One leucine, carried on a loop, stood out in a site crowded with lysines. That site belonged to our target, an ACB domain-containing protein, and facing it was a helical minibinder of 92 residues. Every structure and outcome you will meet here came from computer prediction, with nothing measured in an assay.

The target sequence: MTLTFDEAAEKVRKLKKTPPDEQMLELYSLYKQSTMGDNPNANPPSTLDVKGKQKFNAWKSRKGMSKEDAKKAYIAAAEKAIASIGCNP

The starting binder: SEIQEVRKELKSIFLSLLKMQPELRAEFESIIEKLRKAGASEEAIQDAIKLHSIMSSAINNMMEIIMDILLKLGGEEGPEAREAYIENRFKD

In the starting model, the binder's first two helices met the target loop bearing that leucine, Leu48. Its third helix and tail ran past target residues Arg13 to Thr18 and reached a hydrophobic patch around Met24, Leu27 and Tyr28. Each mutant was made from, and compared with, the best design so far, which I call the baseline.

The predicted interaction between the target and the p.Lys91Asp mutant suffered badly. Lys91, in the binder's tail, had hydrogen-bonded through its backbone to target Lys55, and the mutant could not be placed reliably. A backbone bond does not require lysine, so the cause may have been the reversed charge or an altered tail shape.

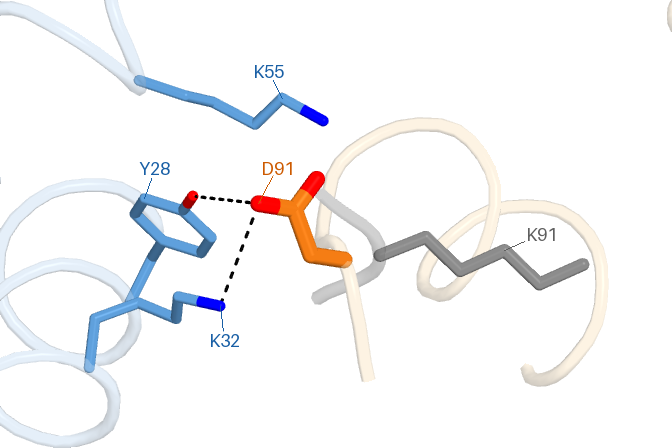
The p.Lys91Asp substitution, with the old side chain gray, the new one orange, and target Tyr28, Lys32 and Lys55 blue. Here and below, any dashes link polar atoms that lie close in one sampled model; some don't hold up in repeat predictions, and the text doesn't count them.

The p.Arg25Met substitution severely compromised predicted affinity. Arg25, on the binder's first helix, had rested against target Asp49 and formed a salt bridge with it. Methionine offered length without charge, and no dependable complex emerged, suggesting that the ion pair helped anchor this helix.

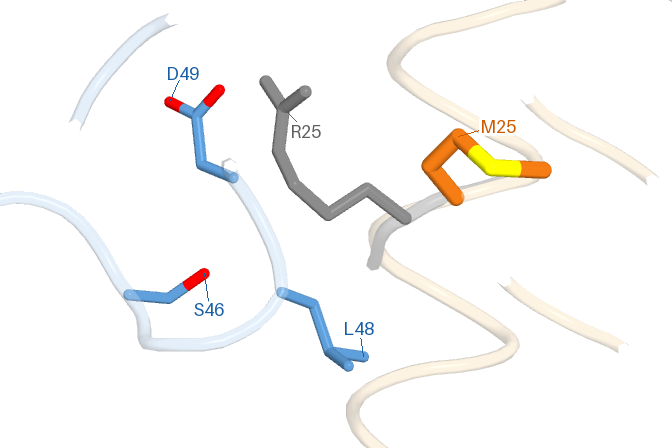
The p.Arg25Met mutant overlaid on the earlier pose, with target Ser46, Leu48 and Asp49.

Mutant p.Glu83Trp, modelled against the target, showed a large loss in affinity. Glu83, on the binder's third helix, had lain against target Arg13 and Lys14. With tryptophan the binding mode became uncertain, perhaps because a bulky ring fitted poorly beside those long, charged side chains.

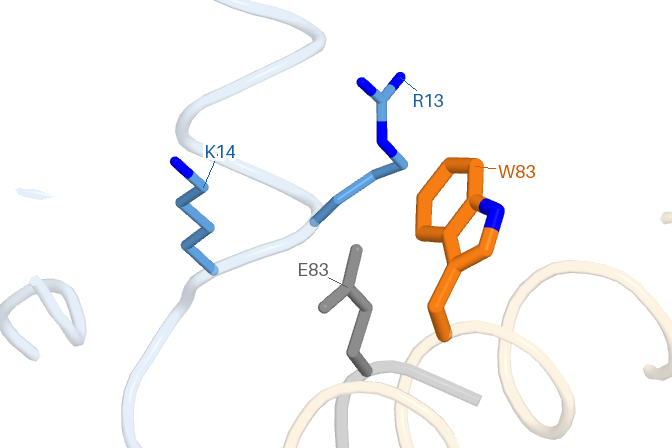
The p.Glu83Trp substitution beside target Arg13 and Lys14.

Compared with the baseline, the binder carrying p.Glu87Tyr showed essentially no change in predicted affinity. On the third helix, glutamate had leaned on target Arg13, whereas tyrosine only grazed it. Binder Glu64 gained a hydrogen bond to target Thr18, possibly compensating, and the baseline stayed.

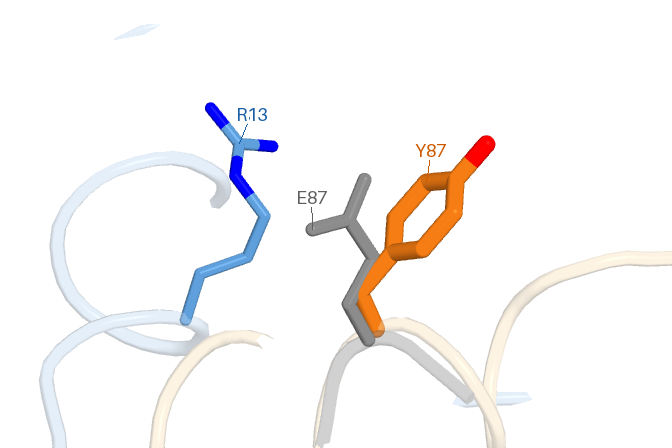
The p.Glu87Tyr substitution next to target Arg13.

Placing p.Glu29Pro in the binder's first helix weakened predicted binding. Glu29 had hydrogen-bonded to target Ser46 and packed against both it and Leu48; the mutant's placement was unreliable. Proline cannot supply that side-chain bond and tends to disrupt helices, and either could have mattered.

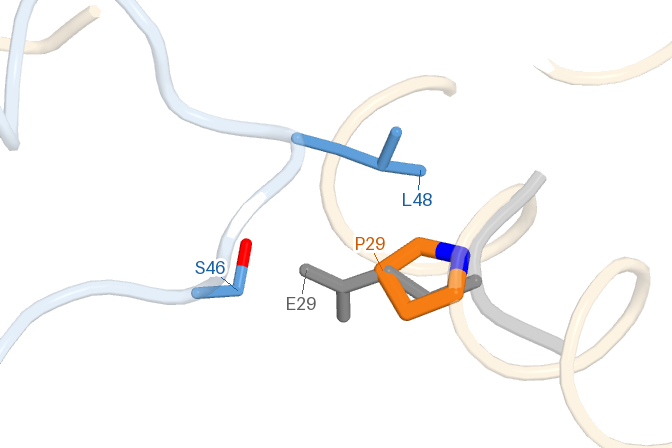
The p.Glu29Pro mutant overlaid on the earlier pose, with target Ser46 and Leu48.

The computed interaction between the target and the p.Leu71Asp mutant benefited. Leu71, on the binder's second helix, had merely brushed target Lys16, and the aspartate held no consistent contact, so direct contacts did not explain the gain. A negative charge may have suited the nearby lysine-rich loop. This mutant became the baseline.

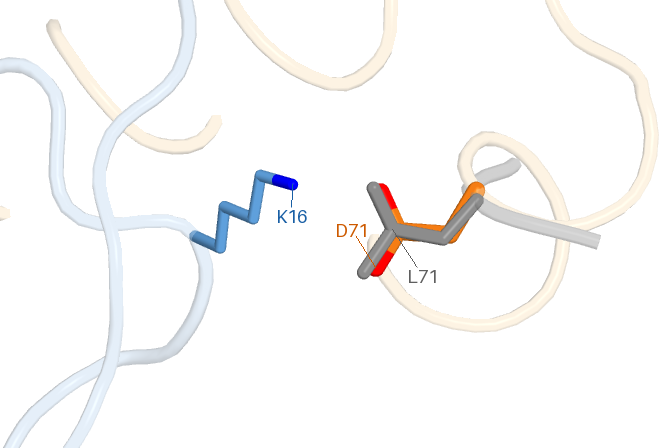
The p.Leu71Asp substitution near target Lys16.

The p.Asn88Tyr substitution compromised predicted affinity. At this third-helix position, old and new side chains alike hardly reached target Lys55. However, binder Ile86 lost its packing against target Val12, as did binder Phe90 against target Tyr31. The larger residue may have nudged the helix out of place.

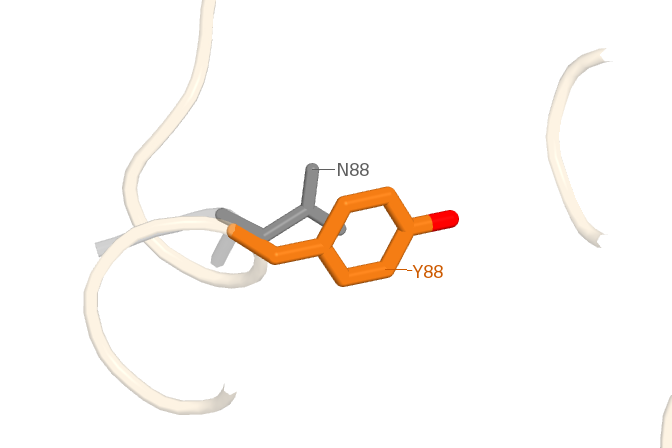
The p.Asn88Tyr substitution, with no target residue near enough to draw.

Mutant p.Asp92Val, set against the target, gave a loss in predicted affinity. The binder's terminal Asp92, paired with target Lys32 in the starting model, made a backbone hydrogen bond to target Tyr28 in this baseline. Valine only skimmed that tyrosine. An acidic tail plausibly sat better in these basic surroundings.

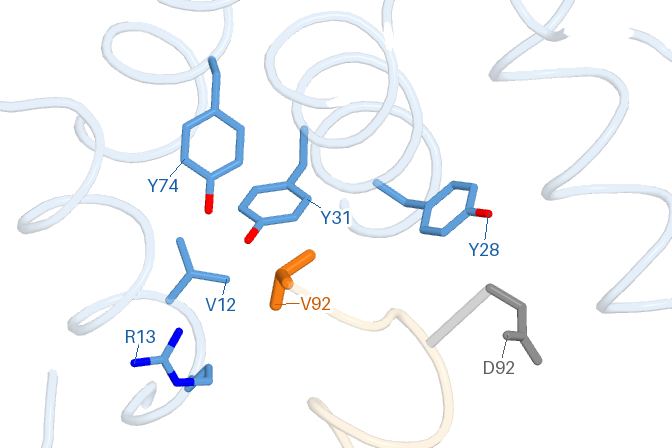
The p.Asp92Val substitution, with the old binder overlaid on the new pose, near target Arg13, Tyr28 and Tyr31.

Relative to the baseline, the binder carrying p.Phe90His lost predicted affinity. Phe90, ending the third helix, had nestled among target Val12, Met24, Leu27, Tyr28 and Tyr31. Histidine gave up Met24 and Tyr28 while touching and hydrogen-bonding to target Tyr74. Binder Ile86 now reached target Met24, and binder Lys91 met target Tyr31 but approached the like-charged Arg13. The new contacts apparently could not repay the lost hydrophobic packing.

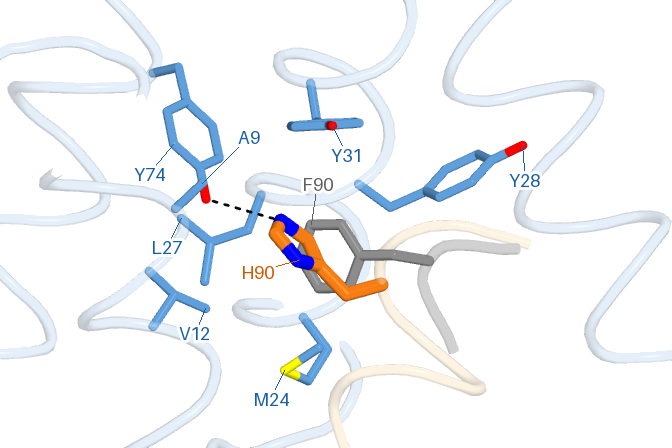
The p.Phe90His substitution among target Val12, Met24, Leu27, Tyr28, Tyr31 and Tyr74.

Introducing p.Arg82Gln into the binder's third helix greatly weakened modelled binding. Arg82 had stretched along target Lys16 and Lys17, hydrogen-bonding to the Lys16 backbone and to Thr18. The mutant yielded no trustworthy arrangement. Glutamine, shorter and with fewer hydrogen-bond donors, probably could not span those partners.

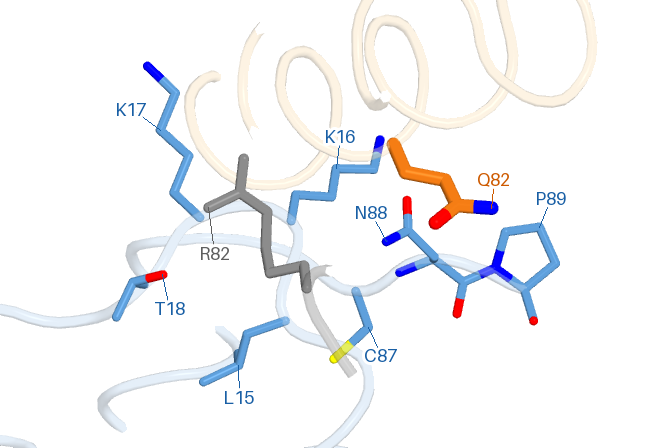
The p.Arg82Gln mutant overlaid on the earlier pose, with target Lys16, Lys17 and Thr18.

The predicted interaction between the target and the p.Ile86Leu mutant suffered heavily. Ile86, on the binder's third helix, had fitted against target Val12 and Arg13, and with leucine the docking became doubtful. Notice that these side chains differ only in their branching, which suggested that shape mattered here beyond hydrophobicity.

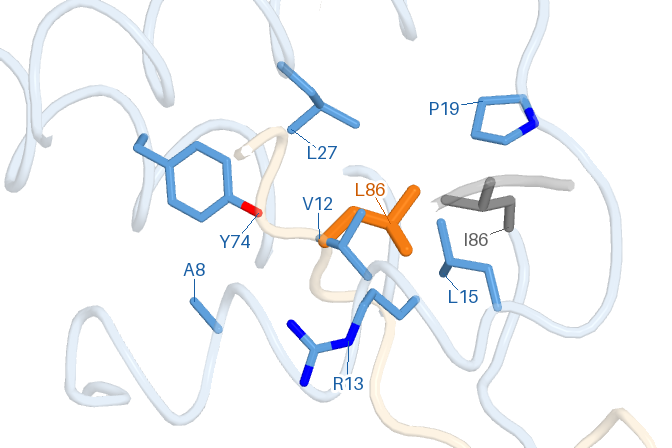
The p.Ile86Leu mutant overlaid on the earlier pose, with target Val12, Arg13, Leu15 and Leu27.

The p.Glu87Phe substitution reduced computed affinity. Both side chains packed against target Arg13, so the contacts gave no clear reason. Recall that tyrosine had been tolerated here, though on an earlier baseline. Perhaps this position preferred some polarity, whether from a carboxylate or a hydroxyl.

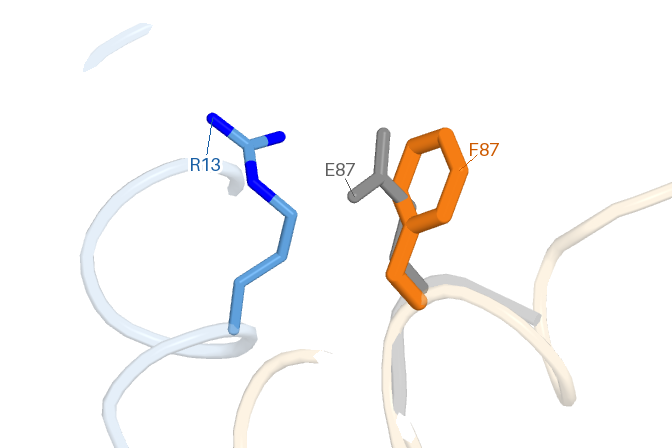
The p.Glu87Phe substitution beside target Arg13.

Mutant p.Ile49Arg, modelled with the target, showed a drop in affinity. Ile49, on the binder's second helix, had pressed against target Leu48, while arginine instead hydrogen-bonded to target Thr47. That polar bond seemed a poor trade for nonpolar cover over the leucine.

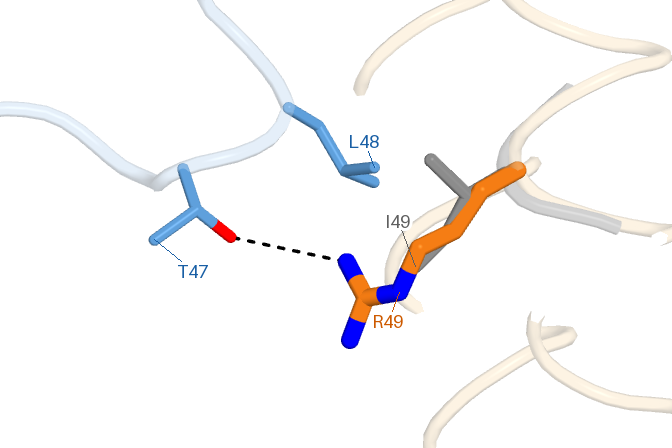
The p.Ile49Arg substitution with target Thr47 and Leu48.

Against the baseline, the binder carrying p.Asn60Glu gained predicted affinity. This second-helix position made only glancing contact with target Lys51 before and after, leaving the gain unexplained by contacts. Longer-range attraction between glutamate and lysine was one possibility. Glu60 joined Asp71 in the baseline.

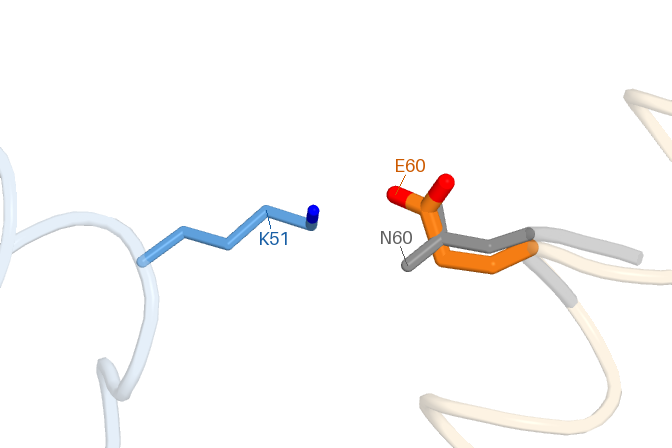
The p.Asn60Glu substitution near target Lys51.

Putting p.Phe90Tyr into the binder weakened predicted binding. The ring kept target Val12, Tyr28 and Tyr31 but lost Met24 and Leu27, and a hydrogen bond formed to target Tyr74. As with histidine, satisfying a polar group may have drawn the side chain away from useful packing.

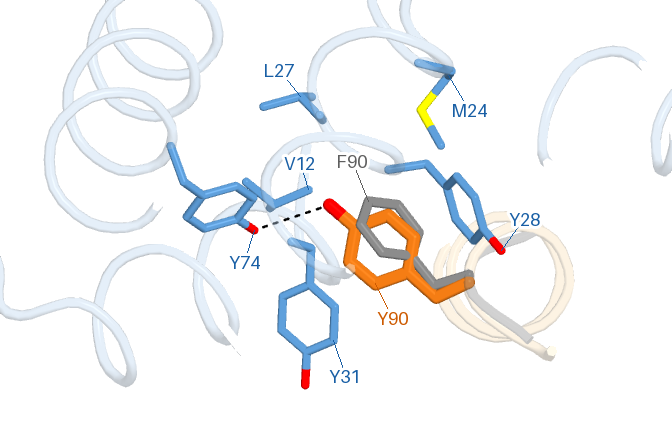
The p.Phe90Tyr substitution among target Val12, Met24, Leu27, Tyr28, Tyr31 and Tyr74.

The modelled interaction between the target and the p.Phe90Met mutant improved. Methionine let go of target Val12 and Tyr31 but retained Met24, Leu27 and Tyr28. Both polar rings had lost Met24, so a flexible, nonpolar chain may have fitted that side of the patch better. Met90 was carried into the baseline.

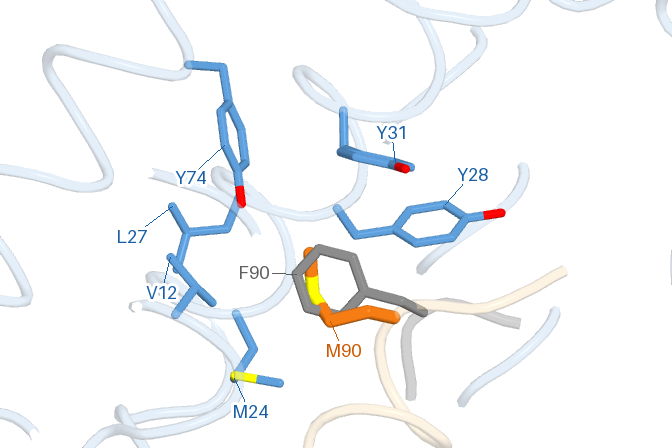
The p.Phe90Met substitution among target Val12, Met24, Leu27, Tyr28, Tyr31 and Tyr74.

The p.Glu83Lys substitution left predicted affinity about the same. In this baseline, binder Glu83 lay against target Arg13 and formed a salt bridge with Lys14; lysine kept only the Arg13 packing. The bridge thus appeared dispensable, pointing to bulk or shape as tryptophan's earlier problem. The baseline kept its glutamate.

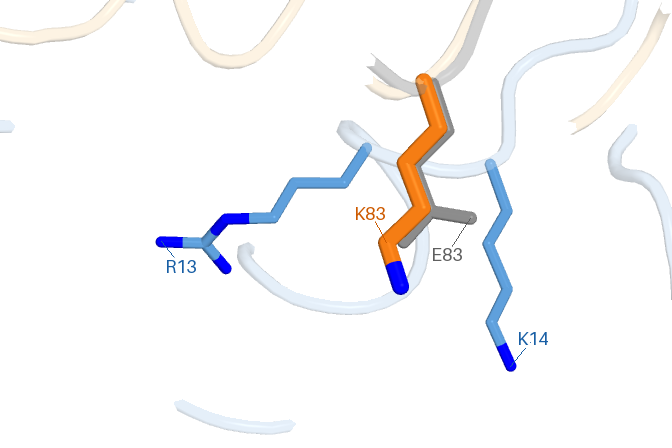
The p.Glu83Lys substitution beside target Arg13 and Lys14.

The best design overall therefore carried p.Asn60Glu, p.Leu71Asp and p.Phe90Met, and was predicted to bind far better than the start. Its interface was modelled with confidence, and there binder Asp71 formed a salt bridge with target Lys17, in keeping with an electrostatic reading of that substitution.

The final binder: SEIQEVRKELKSIFLSLLKMQPELRAEFESIIEKLRKAGASEEAIQDAIKLHSIMSSAIENMMEIIMDILDKLGGEEGPEAREAYIENRMKD

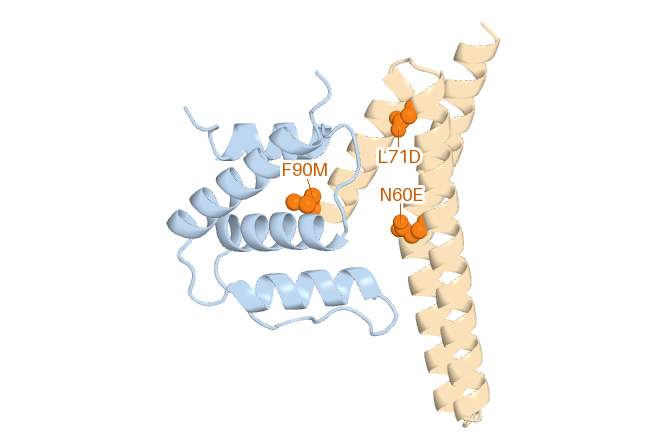
The whole final complex, with the target pale blue, the binder pale orange, and side chains differing from the start as orange spheres.

So what did this target want from a binder? Along the third helix, the predictions favored arginine at 82 to bond with the target's Lys16 to Thr18 loop, isoleucine at 86 against Val12 and Arg13, and a nonpolar residue at 90, with methionine the best tried. Around the target's Leu48 loop, they favored the binder's Arg25 for a salt bridge, Glu29 for a hydrogen bond and Ile49 for hydrophobic packing. They also preferred acidic residues at binder positions 60 and 71, near target lysines, and a tail retaining Lys91 and Asp92.

Binder position 83 accepted either charge, and 87 accepted glutamate or tyrosine. The things to avoid, by these predictions, were polar rings at 90, tryptophan at 83, phenylalanine at 87, tyrosine at 88, proline at 29, and even so modest a change as leucine at 86.